# Mutating a minibinder against a bacterial TPM domain-containing protein

The target is a bacterial TPM domain-containing protein.

Target sequence: MVNFRRWFRHLFMPPRAWQRAFPQATLDAIESAVRAAETRHRGEIRFAIENSLPPGEVWRGVRGRERALEAFSTLRVWDTEHNSGVLIYLLLADHDIEIVADRGIAAKVDAAAWERVAEAMEAAFRRGEFERGAIEGVAQVSTLLATHFPAEASSGENPDELDNRPVVL

Starting binder sequence: MSIIEFLLLVKRKMKDKALYHQVIRDILSEDGDVRLYYNPERQRLAVFYRDDDGVRLYILDKDGRIWYFERRRR

Folding the sequences together gives this model.
């Protein structure tokens, strides 16, 4: 069943509404947070933002999880040396955060942990706190990664296999 | 190694025969949309499949393991 309110929200959302939520300074801040966190863990974090869905996709019942799996594929989050990529995907029109962890991480971190991070980010986004919510989400994902995949003390060779800057899809 | 050679490698090493056949069915599907993302250096393949009911994502590794993610609306 199509939610009429959701359909209208996606249809009439300005195509560049993401720029108000994530101005360049905010994208810079998220990039810096991802890069800094990589010194503490052997994982790779990819952040992706989608403004809204085409109304036909909303009509068919498409939601953020489907798009997150597509982005995980397209952005090659699955393609890291240690299978340790994590995608943080935002569907802005729905304030929907989906976190998809690759094979090397999914075996060690319970799905409920990712859900708690996503819910906290979504709550912040509903309050309009996009930068703070994103930074805290990256920090929480990074803590989970550092707990299970800590960086070697003297290394510093995280090859940075995924782009640290959020991509707008 | 080509994608076809890689799929034959996975077929030889796989432990989950039914899941492998599901992957091949989706790759050959006429009813859905399929995209293949191959890394020949690491010998891994991502298969993204979409139809009217949702999506499936498979990741195939050279050791015969197949990881499977899905989001179905039905």
């Amino acid at each position: 069943m199509v939610n009429f309110r959701r359909w209208f929200r996606h249809l009439f959302m300005p195509p560049r509404a993401w720029q108000r939520a994530f101005p360049q300074a905010t994208l810079d801040a998220i990039e810096s947070a991802v890069r800094a966190a990589e010194t503490r863990h052997r994982g790779e974090i990819r952040f992706a933002i989608e403004n809204s869905l085409p109304p036909g996709e909303v009509w068919r019942g498409v939601r953020g999880r489907e798009r997150a799996l597509e982005a995980f594929s397209t952005l090659r989050v699955w393609d890291t040396e240690h299978n340790s990529g994590v995608l943080i995907y935002l569907l802005l029109a729905d304030h929907d955060i989906e976190i998809v962890a690759d094979r090397g991480i999914a075996a060690k971190v319970d799905a409920a942990a990712w859900e708690r991070v996503a819910e906290a980010m979504e709550a912040a986004f509903r309050r309009g706190e996009f930068e703070r919510g994103a930074i805290e989400g990256v920090a929480q994902v990074s803590t989970l990664l550092a707990t299970h995949f800590p960086a070697e003390a003297s290394s510093g060779e995280n090859p940075d296999e995924l782009d640290n800057r959020p991509v707008v899809l | 190694m080509s994608i076809i050679e890689f799929l034959l490698l996975v077929k030889r090493k796989m432990k989950d025969k039914a899941l492998y056949h599901q992957v091949i069915r989706d790759i050959l599907s006429e009813d859905g949309d399929v995209r293949l993302y191959y890394n020949p250096e690491r010998q891994r393949l991502a298969v993204f499949y979409r139809d009217d009911d949702g999506v499936r994502l498979y990741i195939l590794d050279k050791d015969g393991r197949i990881w499977y993610f899905e989001r179905r609306r039905r």

All structures and binding outcomes here are computed predictions, not measurements.

## A46Y

What happens when A46, in the binder's second strand, becomes tyrosine?

Result: Computed binding goes down sharply. A46 rests against the target's W78, and with tyrosine the binder can no longer be placed reliably. There is probably too little room for a large ring beside the tryptophan.

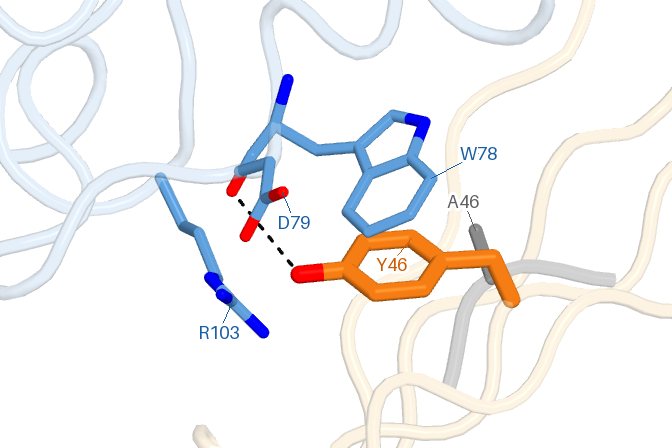
A46Y near target W78, D79 and R103, with the old side chain gray, the new one orange and target residues blue. Dashes in these pictures mark polar contacts in a single prediction; only those that persist from model to model count as bonds in the text.

## R50Y

How does tyrosine fare in place of R50, further along that strand?

Result: The predicted effect is negative. R50 forms a salt bridge with target E70, despite the nearby positive charge of target R67. Tyrosine finds no lasting partner, and the backbone hydrogen bond from binder Y38 to target R76 also disappears. A positive charge seems useful here.

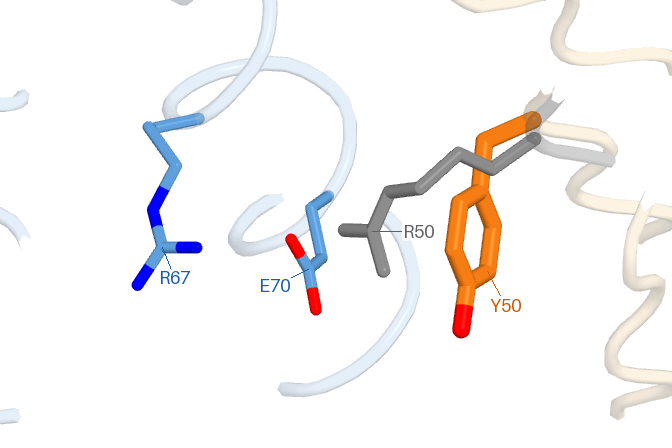
R50Y with target R67 and E70.

## R42F and R44V

What if the binder's loop residue R42 becomes phenylalanine and its second-strand R44 becomes valine?

Result: This candidate is far inferior by the score. In the parent sequence, R42 forms salt bridges with target D79 and E161, while R44 hydrogen-bonds to target N83 and the backbone of W78 and T80. Hydrophobic side chains cannot supply these bonds, which may explain why no dependable binding arrangement emerges. The two mutations' effects cannot be separated.

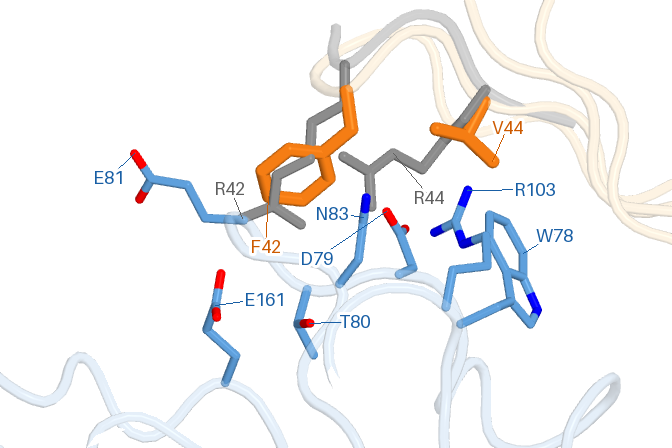
R42F and R44V laid onto the parent's pose, with target W78, D79, T80, N83 and E161.

## R35L and R44F

How does the binder respond to leucine at first-strand position 35 together with phenylalanine at 44?

Result: Computed binding drops steeply, and the model of the complex becomes uncertain. Leucine cannot reproduce R35's salt bridge with target E70, nor can phenylalanine make R44's hydrogen bonds. Either loss could be responsible.

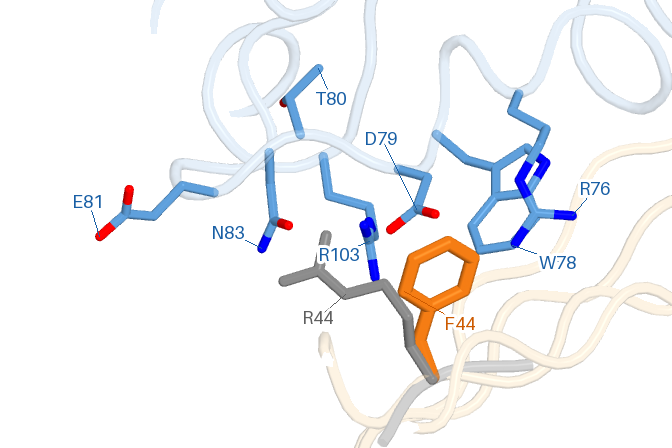
R44F laid onto the parent's pose, with target W78, D79, T80 and N83.

## G54H and V55R

What comes of putting histidine and arginine at these neighboring positions in the binder's third strand?

Result: The predicted effect is strongly negative. V55 lies against target E66 and L69. Arginine keeps E66 and gains a salt bridge with target E57, but leaves L69. G54 only grazes E66, and histidine makes no consistent contact. These changes do not clearly account for so large a drop.

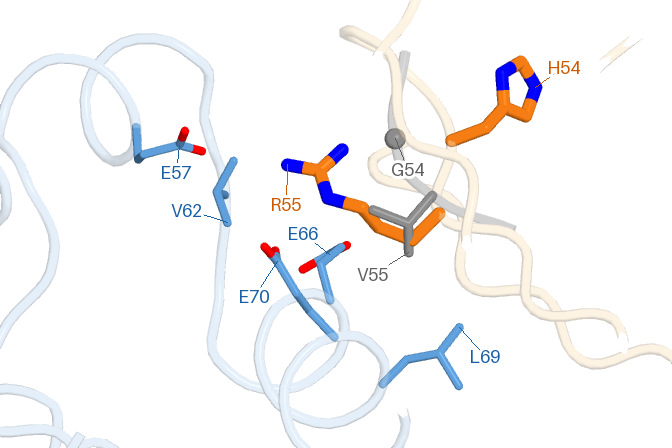
V55R and G54H with target E57, E66 and L69.

## Y37F

Does removing the hydroxyl from the binder's first-strand Y37 matter?

Result: Computed binding is essentially unchanged, and the mutation is not kept. Phenylalanine gives up the hydrogen bond to target T74 but still sits against S73, T74 and W78. The ring therefore appears to matter more than its hydroxyl.

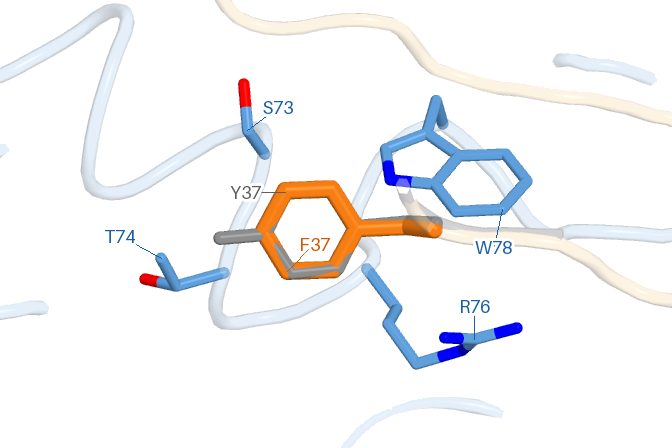
Y37F with target S73, T74, R76 and W78.

## R44K and F48Y

What do lysine at 44 and tyrosine at 48 do in the binder's second strand?

Result: The candidate is about level with the parent sequence, which stays in place. Lysine preserves hydrogen bonds to target N83 and the T80 backbone, though not the W78 backbone. F48 touches target L69, E70 and S73, whereas tyrosine touches only E70. Binder R50 also switches its salt bridge from target E70 to E57. Both mutations may be tolerated, or their effects may cancel.

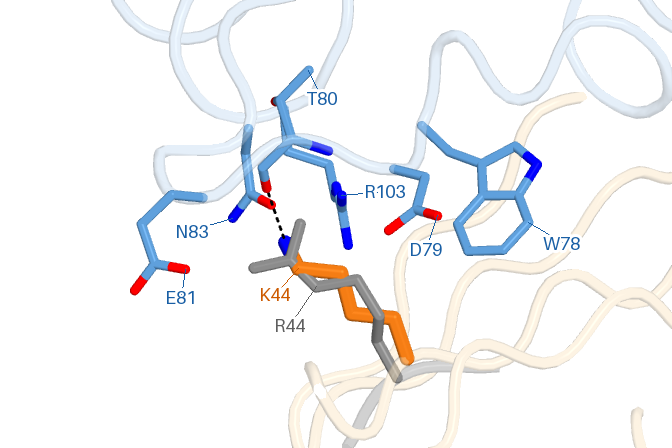
R44K with target W78, T80, N83 and R103.

## G54H and D61S

What if histidine at 54 is paired with serine at 61, both in the binder's third strand?

Result: Computed binding goes down by a wide margin. Serine loses D61's salt bridge with target R103, and histidine again has no stable partner. Binder F69 also loses touch with target L69 and V100. The missing charge pair may contribute, but this candidate does not isolate it.

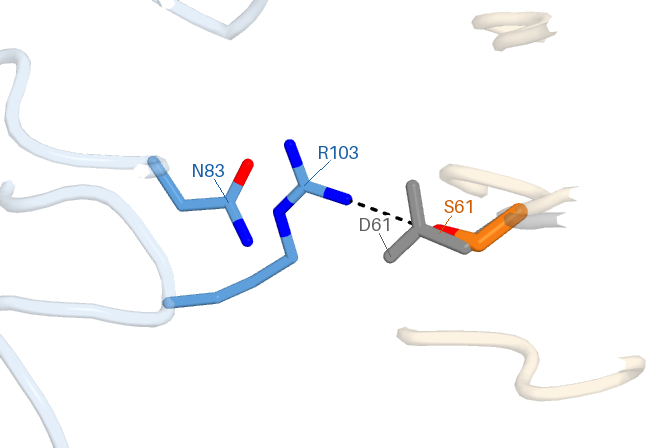
D61S with target N83 and R103.

## G54W

How does tryptophan at binder position 54 fare on its own?

Result: It is far inferior by the score. Glycine's glancing contact with target E66 gives way to no persistent contact. Binder R50 gains a salt bridge with E66, but binder Y38 loses its bond to target R76 and binder F69 leaves target L69. The strand may need glycine's small size or backbone freedom.

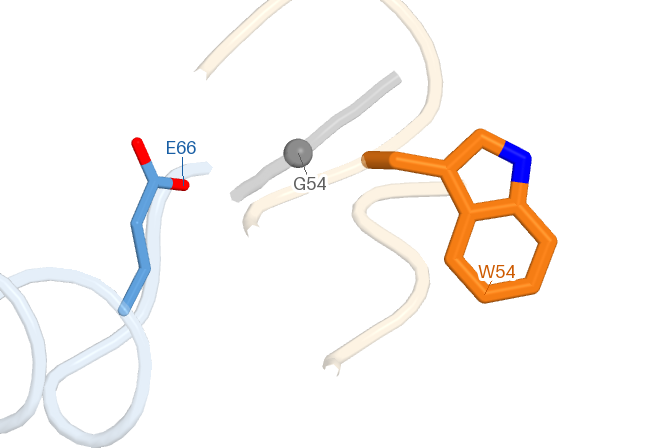
G54W with target E66.

## R50K

What follows when the binder's second-strand R50 becomes lysine?

Result: The predicted effect is neutral, so the parent sequence is retained. Lysine keeps the salt bridge with target E70 and adds one with E57, while remaining near R67. Elsewhere, binder F48 loses target L69 and binder F69 loses target V100, perhaps offsetting the gain.

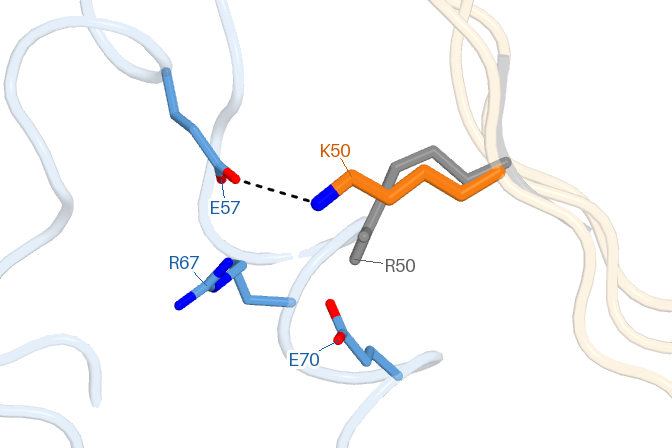
R50K with target E57, R67 and E70.

## F69M

What does methionine do in place of F69, in the binder's fourth strand?

Result: Computed binding goes up, and F69M joins the parent sequence. Methionine maintains the contacts with target L69 and V100 and also reaches target F72. Its flexible side chain probably fits this hydrophobic patch more closely than a rigid ring does.

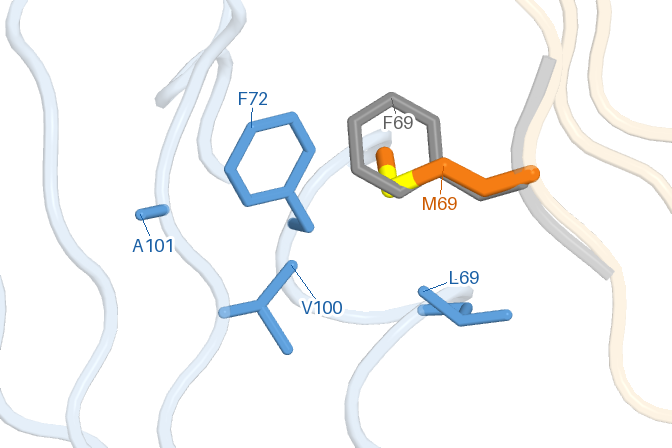
F69M with target L69, F72, V100 and A101.

## R50K and W67Y

With F69M in place, how does lysine at 50 fare alongside tyrosine at the binder's fourth-strand position 67?

Result: This candidate is superior by the score, and both mutations are carried forward. Position 50 trades its salt bridge with target E70 for one with E57 and sits near target R67. Tyrosine leans on target R103 as tryptophan does, and binder R44 gains a salt bridge with target D79. R50K alone is neutral in the starting sequence, which hints at a role for W67Y, but neither is tested singly in this parent.

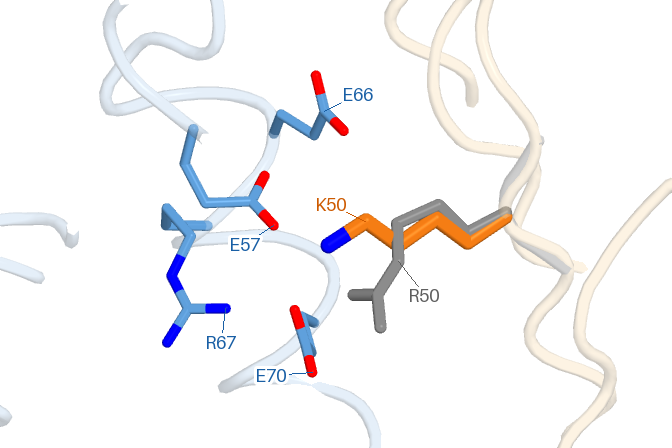
R50K with target E57, E66, R67 and E70.

## R44E and E70K

What happens when charges are reversed at the binder's second-strand R44 and its own fourth-strand E70?

Result: The predicted effect is negative. Glutamate at 44 forms a salt bridge with target R103 but abandons arginine's bonds to target W78, D79, T80 and N83. The salt bridges from binder D61 to target R103 and from binder R42 to target E161 also vanish. Position 70 only brushes target L69 either way, so R44E is the likelier cause, though it is not isolated.

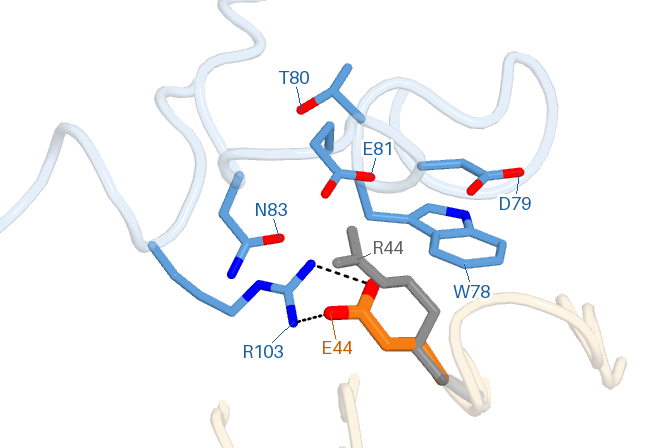
R44E with target W78, D79, T80, N83 and R103.

## R73Q

How does glutamine compare with R73, in the loop at the binder's C-terminal end?

Result: Computed binding goes down. Arginine forms a salt bridge with target E66, hydrogen-bonds to the target's R60 backbone and lies along its G61 and V62. Glutamine touches and hydrogen-bonds to E66 alone, suggesting that arginine's reach and charge are useful.

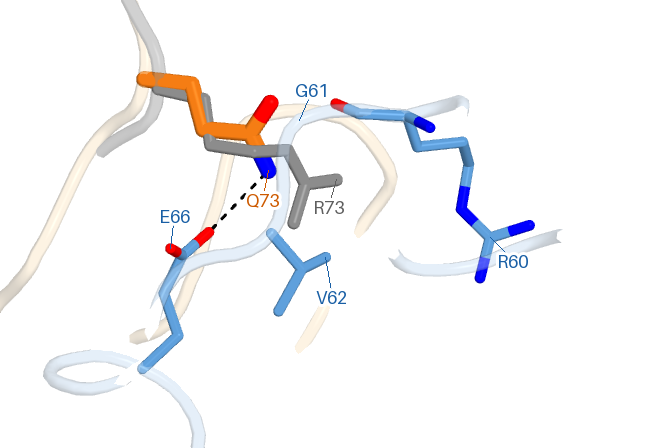
R73Q with target R60, G61, V62 and E66.

## G54I

What is the effect of isoleucine at position 54 of the binder's third strand?

Result: The candidate is far inferior to the parent sequence by the score. Glycine skims target E66, while isoleucine holds no regular contact. Binder K50 loses its salt bridge with target E57, and binder R73 loses its bond to the target's R60 backbone. As with histidine and tryptophan, a bulky side chain may disturb the binder's shape or seating.

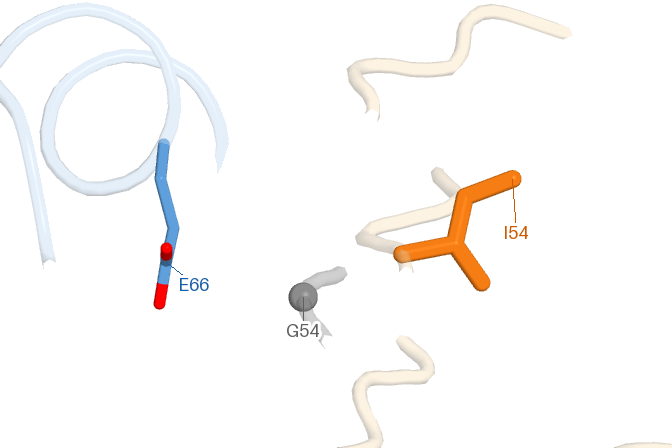
G54I with target E66.

## Y67H and R71P

What if the binder's fourth strand takes histidine at 67 and proline at 71?

Result: The predicted effect is negative. Histidine still meets target R103, and proline keeps R71's contacts with target R65 and E66 while adding L69. However, binder M69 loses target V100, and binder R73 loses target R60 and G61. Proline lacks a backbone NH and may distort the strand, although Y67H could also contribute.

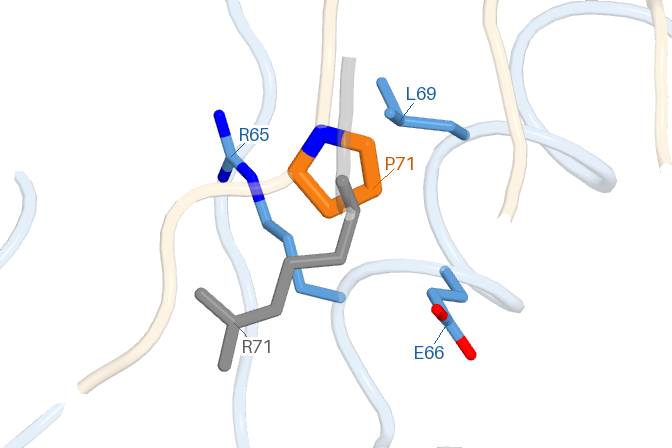
R71P with target R65, E66 and L69.

## The resulting design

The best design overall carries R50K, W67Y and F69M. Its computed binding is better than that of the starting sequence, and its interface is predicted with confidence.

Final binder sequence: MSIIEFLLLVKRKMKDKALYHQVIRDILSEDGDVRLYYNPERQRLAVFYKDDDGVRLYILDKDGRIYYMERRRR

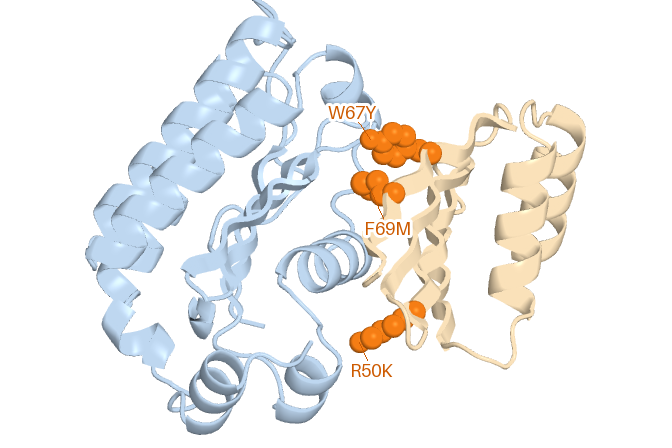
The whole final complex, with the target pale blue, the binder pale orange and the side chains of R50K, W67Y and F69M as orange spheres.

## What does this target want from a binder?

The predictions favor closely fitted hydrophobic side chains over the target's L69, F72, W78 and V100. Methionine at binder position 69 does better than phenylalanine, and alanine at 46 does far better than tyrosine. An aromatic ring at 37 serves with or without a hydroxyl. Binder F48, V55, L57 and I59 complete this surface, though none is tested alone.

Around it, the predictions favor positive side chains facing the target's acidic residues: binder R35 at target E70, R42 and R44 at target D79 and its loop, lysine or arginine at 50 near target E57 or E70, and R73 at target E66. The target's R103 is met by the binder's acidic D61 and aromatic Y67. Among these positions, the evidence is most direct at 50 and 73, since the others change only in pairs.

The predictions disfavor stripping or reversing these charges, crowding position 46 and, less certainly, placing proline in the fourth strand. They also favor keeping glycine at binder position 54: it hardly meets the target, yet every candidate that replaces it has much lower computed binding.